Mutations in a minibinder against a Paraclostridium PRD domain-containing protein

The target was a PRD domain-containing protein from Paraclostridium.

Target sequence: MDIRLATLHQAGIIDKQTLLYLRNIVIKLKGIGIEENSDDMQRMITHFAMAISRQQKCEVAYEMEDFLYEEVKKDKYYKESLRLWEDIQIDIPIEFSENEKKFMILHLCTLINNK

Starting binder sequence: MSAEEIEKEIERELKEIKKKLEELAEKLKEIRESGTRERLEEIAEKIEKIKERLEEIGERINFMSYIDRDVKLKFIEVEDRLFVVEKLLELVLQ

Predicted starting complex, target first:
């Protein structure tokens, strides 16, 4: 995981502040039992890096389909995913749009379901 | 093949894959609304083929000494779209 984040920084995809923040998020998620090297973690952390970059550049991601998010809200781990997002977003150096939050919740639900 | 030619080929493939993923997402929405299941195996096979193509593209990118940053970013965007389409399929299969 740390090699992946360093690679994104070296390629100029994320800045140093984002790299350090995401390293802390990986440690936090490992501390609650999520496998650091799983495919789901790699997808989530890469998506998170890109979402932060988009917010820094004032770019907009494509809109999540309403019916997909309605099903995410029915996931038995939805409330846990919301709490986890609230916990990790406290230290985000930028504000997240509602659309980007929805994608993050999908990723967090997937992580928790597959741990 | 030159690095520039490889980059243009990758960009063309990513654009095609992105369009196919958008079409599959729309088909999955229609199937969910209609309740029919007969096309789901066909869609699952297409999703698996796209996954294989993206893995091959990722390997080509990893072997390149230099690749344009925007091409790398588009590859990551398409991986994100594949993830969403996989989740849509899971929901419809329930």
């Amino acid at each position: 995981m740390d090699i992946r984040l360093a690679t994104l920084h070296q390629a100029g995809i994320i800045d140093k502040q984002t790299l350090l923040y995401l390293r802390n998020i990986v440690i936090k998620l490992k501390g609650i039992g999520i496998e650091e090297n799983s495919d789901d973690m790699q997808r989530m952390i890469t998506h998170f890096a890109m979402a932060i970059s988009r917010q820094q550049k004032c770019e907009v991601a494509y809109e999540m389909e309403d019916f997909l998010y309605e099903e995410v809200k029915k996931d038995k781990y939805y409330k846990e995913s919301l709490r986890l997002w609230e916990d990790i977003q406290i230290d985000i150096p930028i504000e997240f749009s509602e659309n980007e939050k929805k994608f993050m919740i999908l990723h967090l639900c997937t992580l928790i379901n597959n741990k | 093949m030159s690095a520039e030619e490889i980059e243009k080929e990758i960009e063309r493939e990513l654009k095609e894959i992105k369009k196919k993923l958008e079409e599959l997402a729309e088909k999955l929405k229609e199937i969910r609304e209609s309740g029919t299941r007969e096309r789901l195996e066909e869609i699952a096979e297409k999703i698996e083929k796209i996954k294989e193509r993206l893995e091959e593209i990722g390997e080509r990118i990893n072997f390149m000494s230099y690749i344009d940053r925007d091409v790398k970013l588009k590859f990551i965007e398409v991986e994100d779209r594949l993830f969403v389409v996989e989740k849509l399929l899971e929901l419809v299969l329930q």

All structures were predicted, and all outcomes were computed from their interfaces rather than measured.

1. The first trial changed binder aspartate 80 to leucine. Asp80 had rested against target His47 and hydrogen-bonded to it. The mutation was predicted to be deleterious. Leucine still touched His47 but could not form the bond, suggesting that nonpolar contact alone was insufficient here.

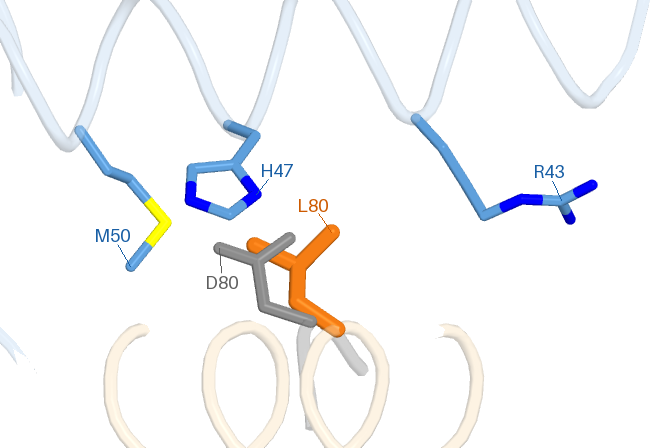
Aspartate 80 to leucine, with the old side chain gray, the new one orange, and target Arg43, His47 and Met50 blue. Dashes in these pictures mark polar contacts in a single prediction; the text counts only contacts that most of the models share.

2. Mutating binder phenylalanine 83 to histidine replaced a ring nestled among target Arg43, Leu106, His107 and Thr110. The calculation disfavored it. The variant could not be placed reliably, perhaps because a smaller, more polar ring filled this site poorly.

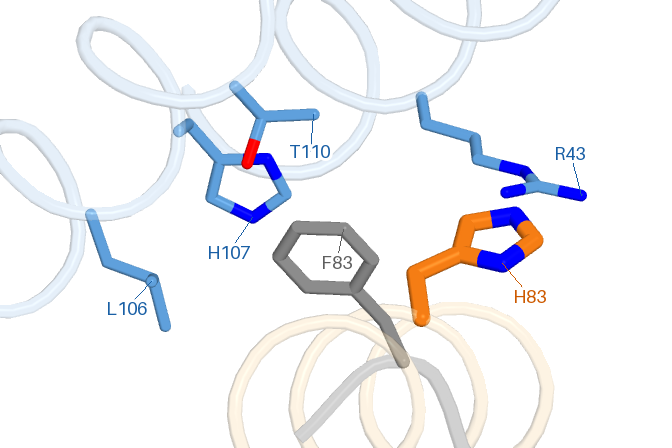
Phenylalanine 83 to histidine, with target Arg43, Leu106, His107 and Thr110.

3. This trial changed binder arginine 69 to lysine. Arg69 had touched target Gly12 and hydrogen-bonded to its backbone. The mutation was predicted to be beneficial and was carried forward. Lysine lay against target Ile13 instead, where its flexible hydrocarbon stem may have fitted better while preserving the positive charge.

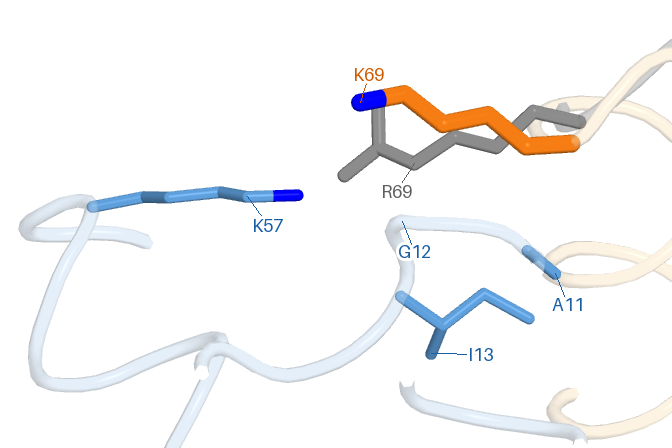
Arginine 69 to lysine, with target Ala11, Gly12, Ile13 and Lys57.

4. Binder arginine 32 to glutamine was paired with arginine 81 to glutamate. The arginines had contacted target Phe67 and Tyr62, respectively. Relative to the best design so far, the calculation strongly disfavored the pair. Both contacts survived, but binder Lys72 left target Ile13, and binder Glu26 approached target Glu65. A more negative binder may have suited this acidic neighborhood poorly, though neither mutation was tested alone.

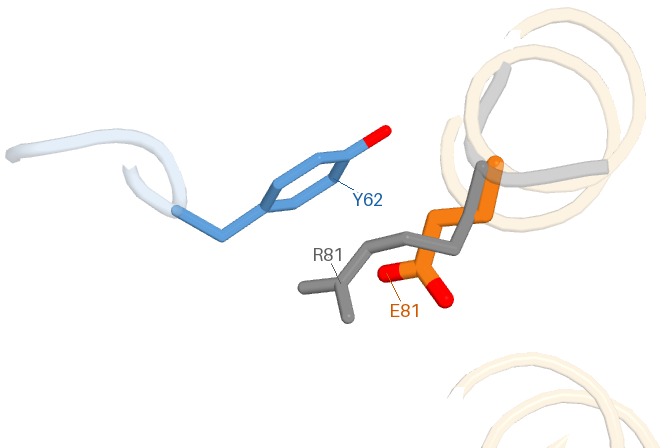
Arginine 81 to glutamate, beside target Tyr62.

5. Binder phenylalanine 83 to leucine accompanied leucine 91 to arginine. Phe83 had occupied its site beside target Leu106 and His107, while Leu91 had met target Phe67 and Glu71. The combination was predicted to be strongly deleterious. No dependable binding arrangement emerged. Losing the phenyl ring was a plausible cause, but the new arginine could also have contributed.

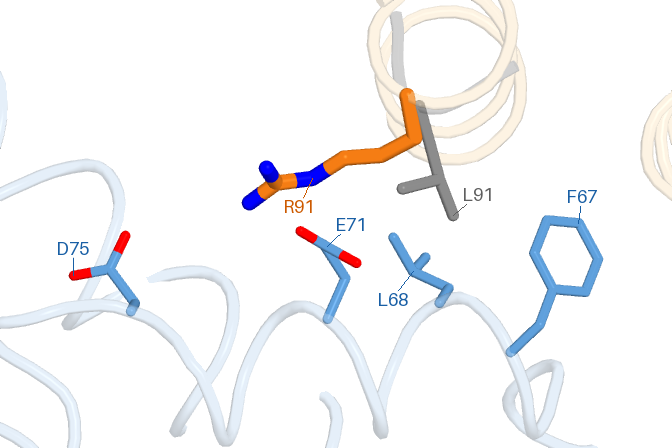
Leucine 91 to arginine, superimposed on the earlier design's pose, with target Phe67, Leu68, Glu71 and Asp75.

6. Changing binder isoleucine 76 to proline altered a third-helix residue that had touched target Thr46 and Met50. This was disfavored by the calculation. Proline retained only Met50, and binder Lys69 neared the similarly charged target Lys57. Reduced packing and proline's tendency to disrupt helices were both likely factors.

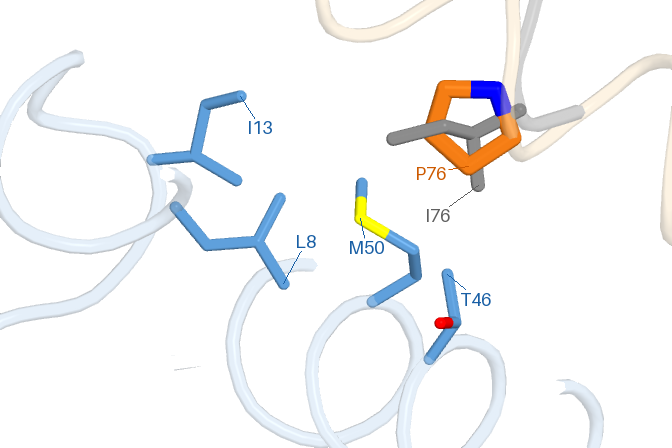
Isoleucine 76 to proline, with target Leu8, Ile13, Thr46 and Met50.

7. This trial combined binder phenylalanine 83 to arginine with leucine 88 to asparagine. Phe83 had sat among target Arg43, Leu106, His107 and Thr110, and Leu88 against target Glu65, Phe67 and Leu68. The calculation strongly disfavored the variant. Its placement was too uncertain to assign contacts, although exchanging a phenyl ring for a positive charge near Arg43 may have been costly.

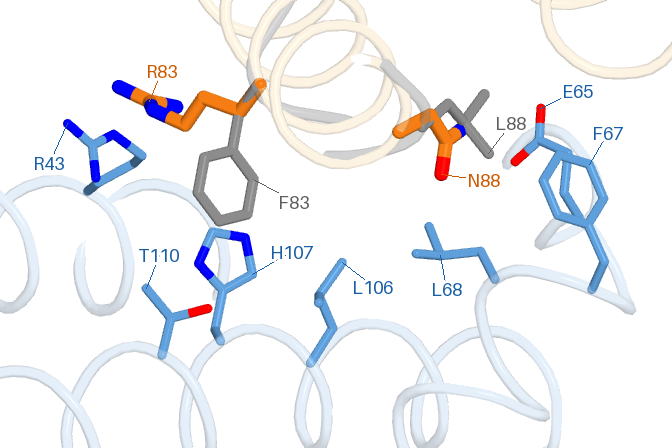
Phenylalanine 83 to arginine and leucine 88 to asparagine, superimposed on the earlier design's pose, with target residues including Arg43, Phe67 and Leu106.

8. Mutating binder aspartate 80 to glutamine replaced the hydrogen-bond partner of target His47. The change was predicted to be strongly deleterious. Yet glutamine kept that bond and added others to target His107 and the backbone of target Arg43. The contacts did not explain the result; aspartate's charge or shorter reach may have mattered more.

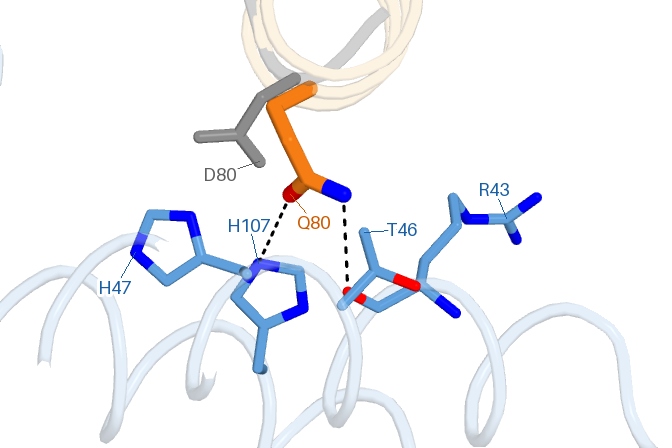
Aspartate 80 to glutamine, with target Arg43, Thr46, His47 and His107.

9. Binder arginine 81 to tryptophan altered a residue that had leaned on target Tyr62. The calculation disfavored the mutation. Tryptophan still met Tyr62, but binder Lys72 and Leu91 parted from target Ile13 and Phe67, respectively. The bulky ring may have shifted how the helix sat.

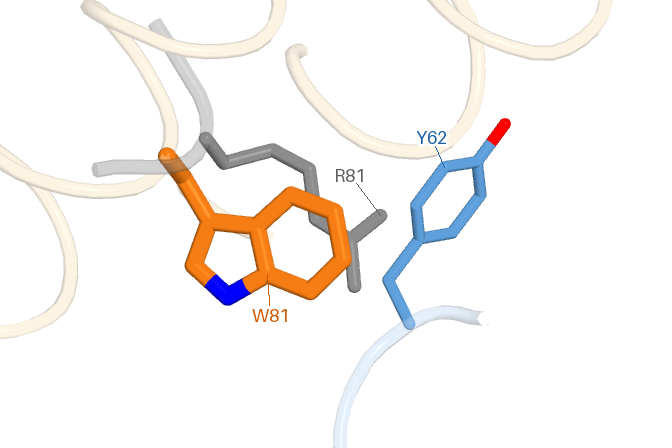
Arginine 81 to tryptophan, beside target Tyr62.

10. Binder arginine 81 to phenylalanine came with lysine 87 to phenylalanine. The original residues had touched target Tyr62 and Thr110, respectively. Together, the mutations were predicted to be strongly deleterious. Phe81 retained Tyr62, Phe87 traded Thr110 for target Leu68, Val72 and Leu106, and binder Leu91 lost target Phe67. The new hydrophobic contacts perhaps failed to offset the lost ones or the removal of positive charge.

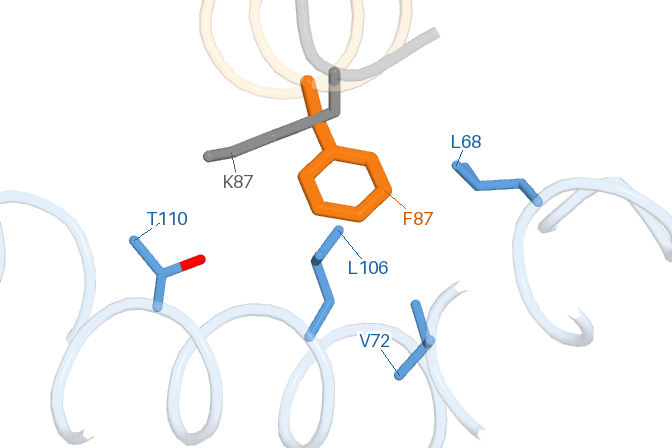
Lysine 87 to phenylalanine, with target Leu68, Val72, Leu106 and Thr110.

11. Binder leucine 88 to glutamate was paired with leucine 91 to valine. Leu88 had contacted target Glu65, Phe67 and Leu68, and Leu91 target Phe67 and Glu71. The calculation strongly favored the pair, and both joined Lys69 in the best design so far. Glu88 still lay against Phe67 and Leu68, Val91 kept its partners, and binder Gln94 gained a hydrogen bond to Glu71. The smaller valine may have made room for that bond, but neither mutation was isolated. The contacts explained the large gain poorly, since Glu88 sat near the negative Glu65 and binder Lys72 lost target Ile13.

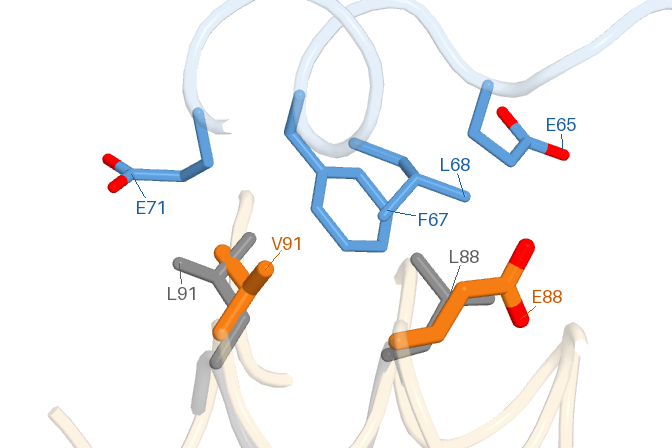
Leucine 88 to glutamate and leucine 91 to valine, with target Glu65, Phe67, Leu68 and Glu71.

12. Binder isoleucine 76 to alanine shortened a side chain that now rested on target Thr46. This was predicted to be deleterious. Alanine touched target Met50 instead, and binder Glu26 approached the similarly charged target Glu65. Proline had also lost Thr46, suggesting that reaching it mattered.

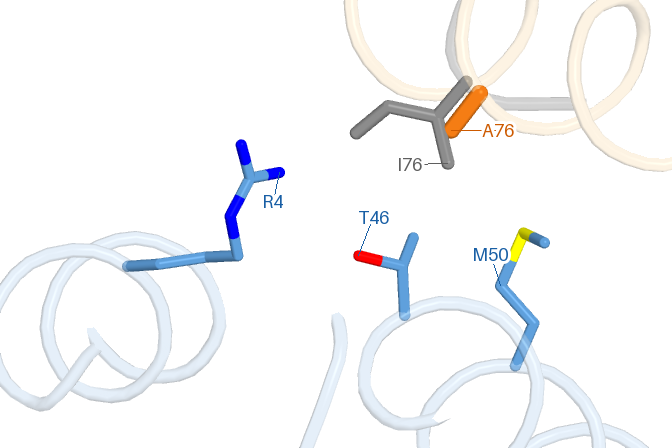
Isoleucine 76 to alanine, with target Arg4, Thr46 and Met50.

13. This trial combined binder glutamate 33 to aspartate with aspartate 80 to glutamine. Glu33 had lacked a consistent target partner, whereas Asp80 had bonded to target His47. The calculation strongly disfavored the combination. Asp33 likewise found no partner, Gln80 touched His47 without bonding, and binder Arg81 lost a hydrogen bond to target Tyr62. These losses probably contributed, as may the approach of binder Glu26 to target Glu65.

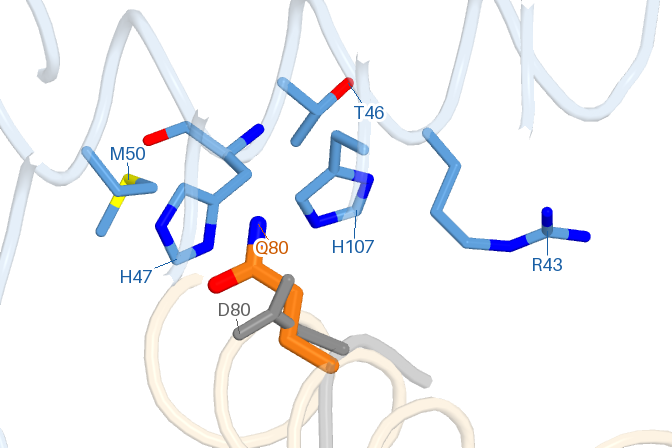
Aspartate 80 to glutamine, with target Arg43, Thr46, His47, Met50 and His107.

14. Binder lysine 20 to glutamate reversed a first-helix charge that had made no lasting target contact. The mutation was predicted to be neutral and was not retained. Glutamate also stayed clear of the target, which probably explained the result.

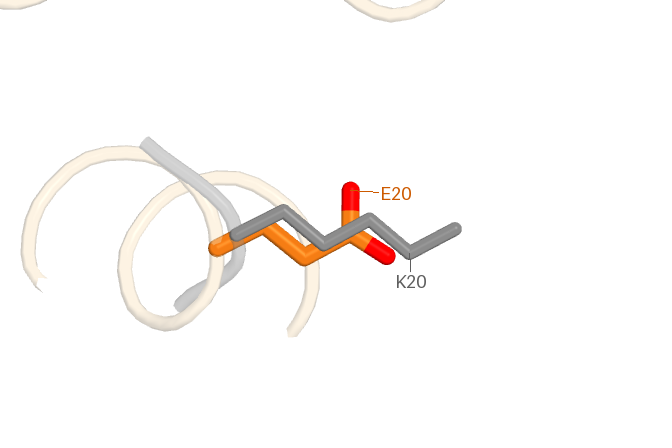
Lysine 20 to glutamate, with no target residue near enough to draw.

15. Binder leucine 73 to isoleucine accompanied aspartate 80 to glutamine. Leu73 had touched target Ile13, and Asp80 had bonded to target His47. The pair was predicted to be deleterious. Ile73 added target Met50, while binder Lys69 and Lys72 gained target Gly12 and Ile13, respectively. However, the His47 bond disappeared and binder Glu26 neared target Glu65. Losing aspartate may have outweighed the added packing.

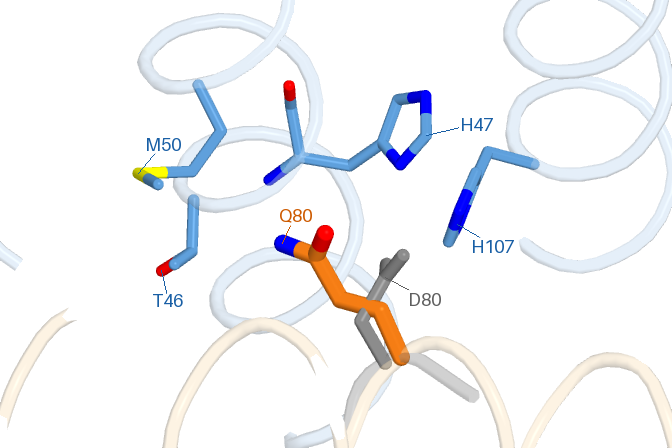
Aspartate 80 to glutamine, with target Thr46, His47, Met50 and His107.

16. Binder aspartate 80 to glutamine was tried alone on the best design so far, again replacing the partner of target His47. The calculation disfavored it. Glutamine preserved the hydrogen bond, and binder Glu26, Lys69 and Lys72 gained the same neighbors as in trial 15, but binder Gln94 lost its bond to target Glu71. Hydrogen bonding alone again seemed unable to substitute for a short, charged side chain.

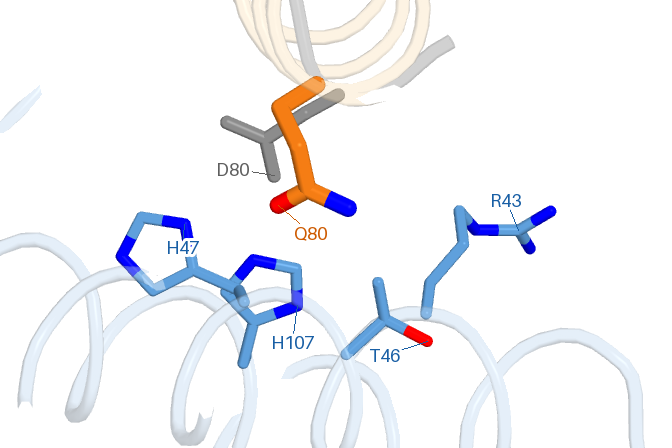
Aspartate 80 to glutamine, among target Arg43, Thr46, His47 and His107.

17. Binder alanine 3 to glutamate altered a first-helix position without a regular target partner. It was predicted to be neutral and was not kept. Glutamate found no partner either, presumably being too distant, although the bond between binder Gln94 and target Glu71 disappeared.

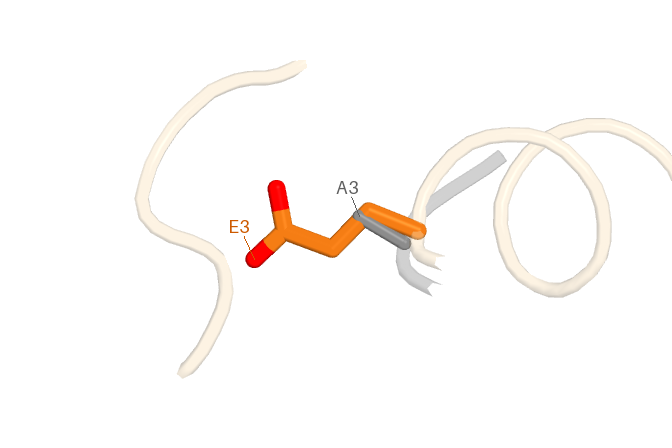
Alanine 3 to glutamate, with no target residue near enough to draw.

The best design overall came from trial 11 and carried arginine 69 to lysine, leucine 88 to glutamate and leucine 91 to valine. The calculation strongly favored it over the start, and its interface was confidently predicted.

Final binder sequence: MSAEEIEKEIERELKEIKKKLEELAEKLKEIRESGTRERLEEIAEKIEKIKERLEEIGERINFMSYIDKDVKLKFIEVEDRLFVVEKELEVVLQ

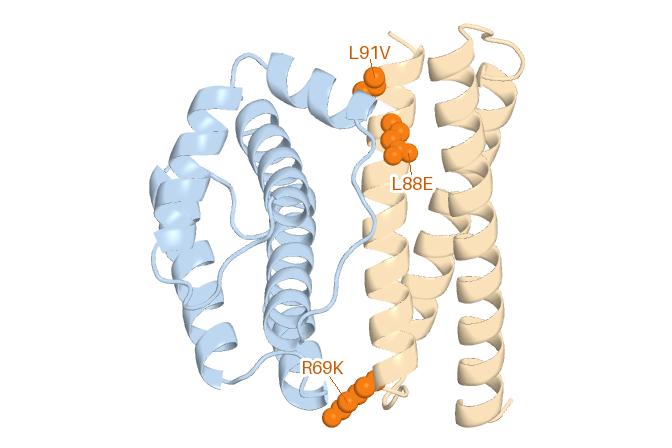
The final complex, with the target pale blue, the binder pale orange and the mutated side chains as orange spheres.

The predictions favored an interface carried mainly by the binder's third helix. They preferred a short acidic side chain, Asp80, at target His47; a nonpolar ring, Phe83, among target Arg43, Leu106, His107 and Thr110; and a branched hydrophobic residue, Ile76, reaching target Thr46. Lysine was preferred to arginine at binder position 69, where it ultimately bonded to the backbone of target Gln10. Binder Glu88 and Val91 were favored as a pair around target Phe67, Leu68 and Glu71. Long, positive side chains were best retained at binder Arg81, beside target Tyr62, and at binder Lys87, beside target Leu106 and Thr110, although Lys87 was never changed alone.

The predictions argued against replacing binder Asp80 or Phe83, putting proline or alanine at position 76, or introducing aromatic bulk at position 81. Extra contacts did not reliably improve predicted binding, and the charge changes away from the interface made little difference.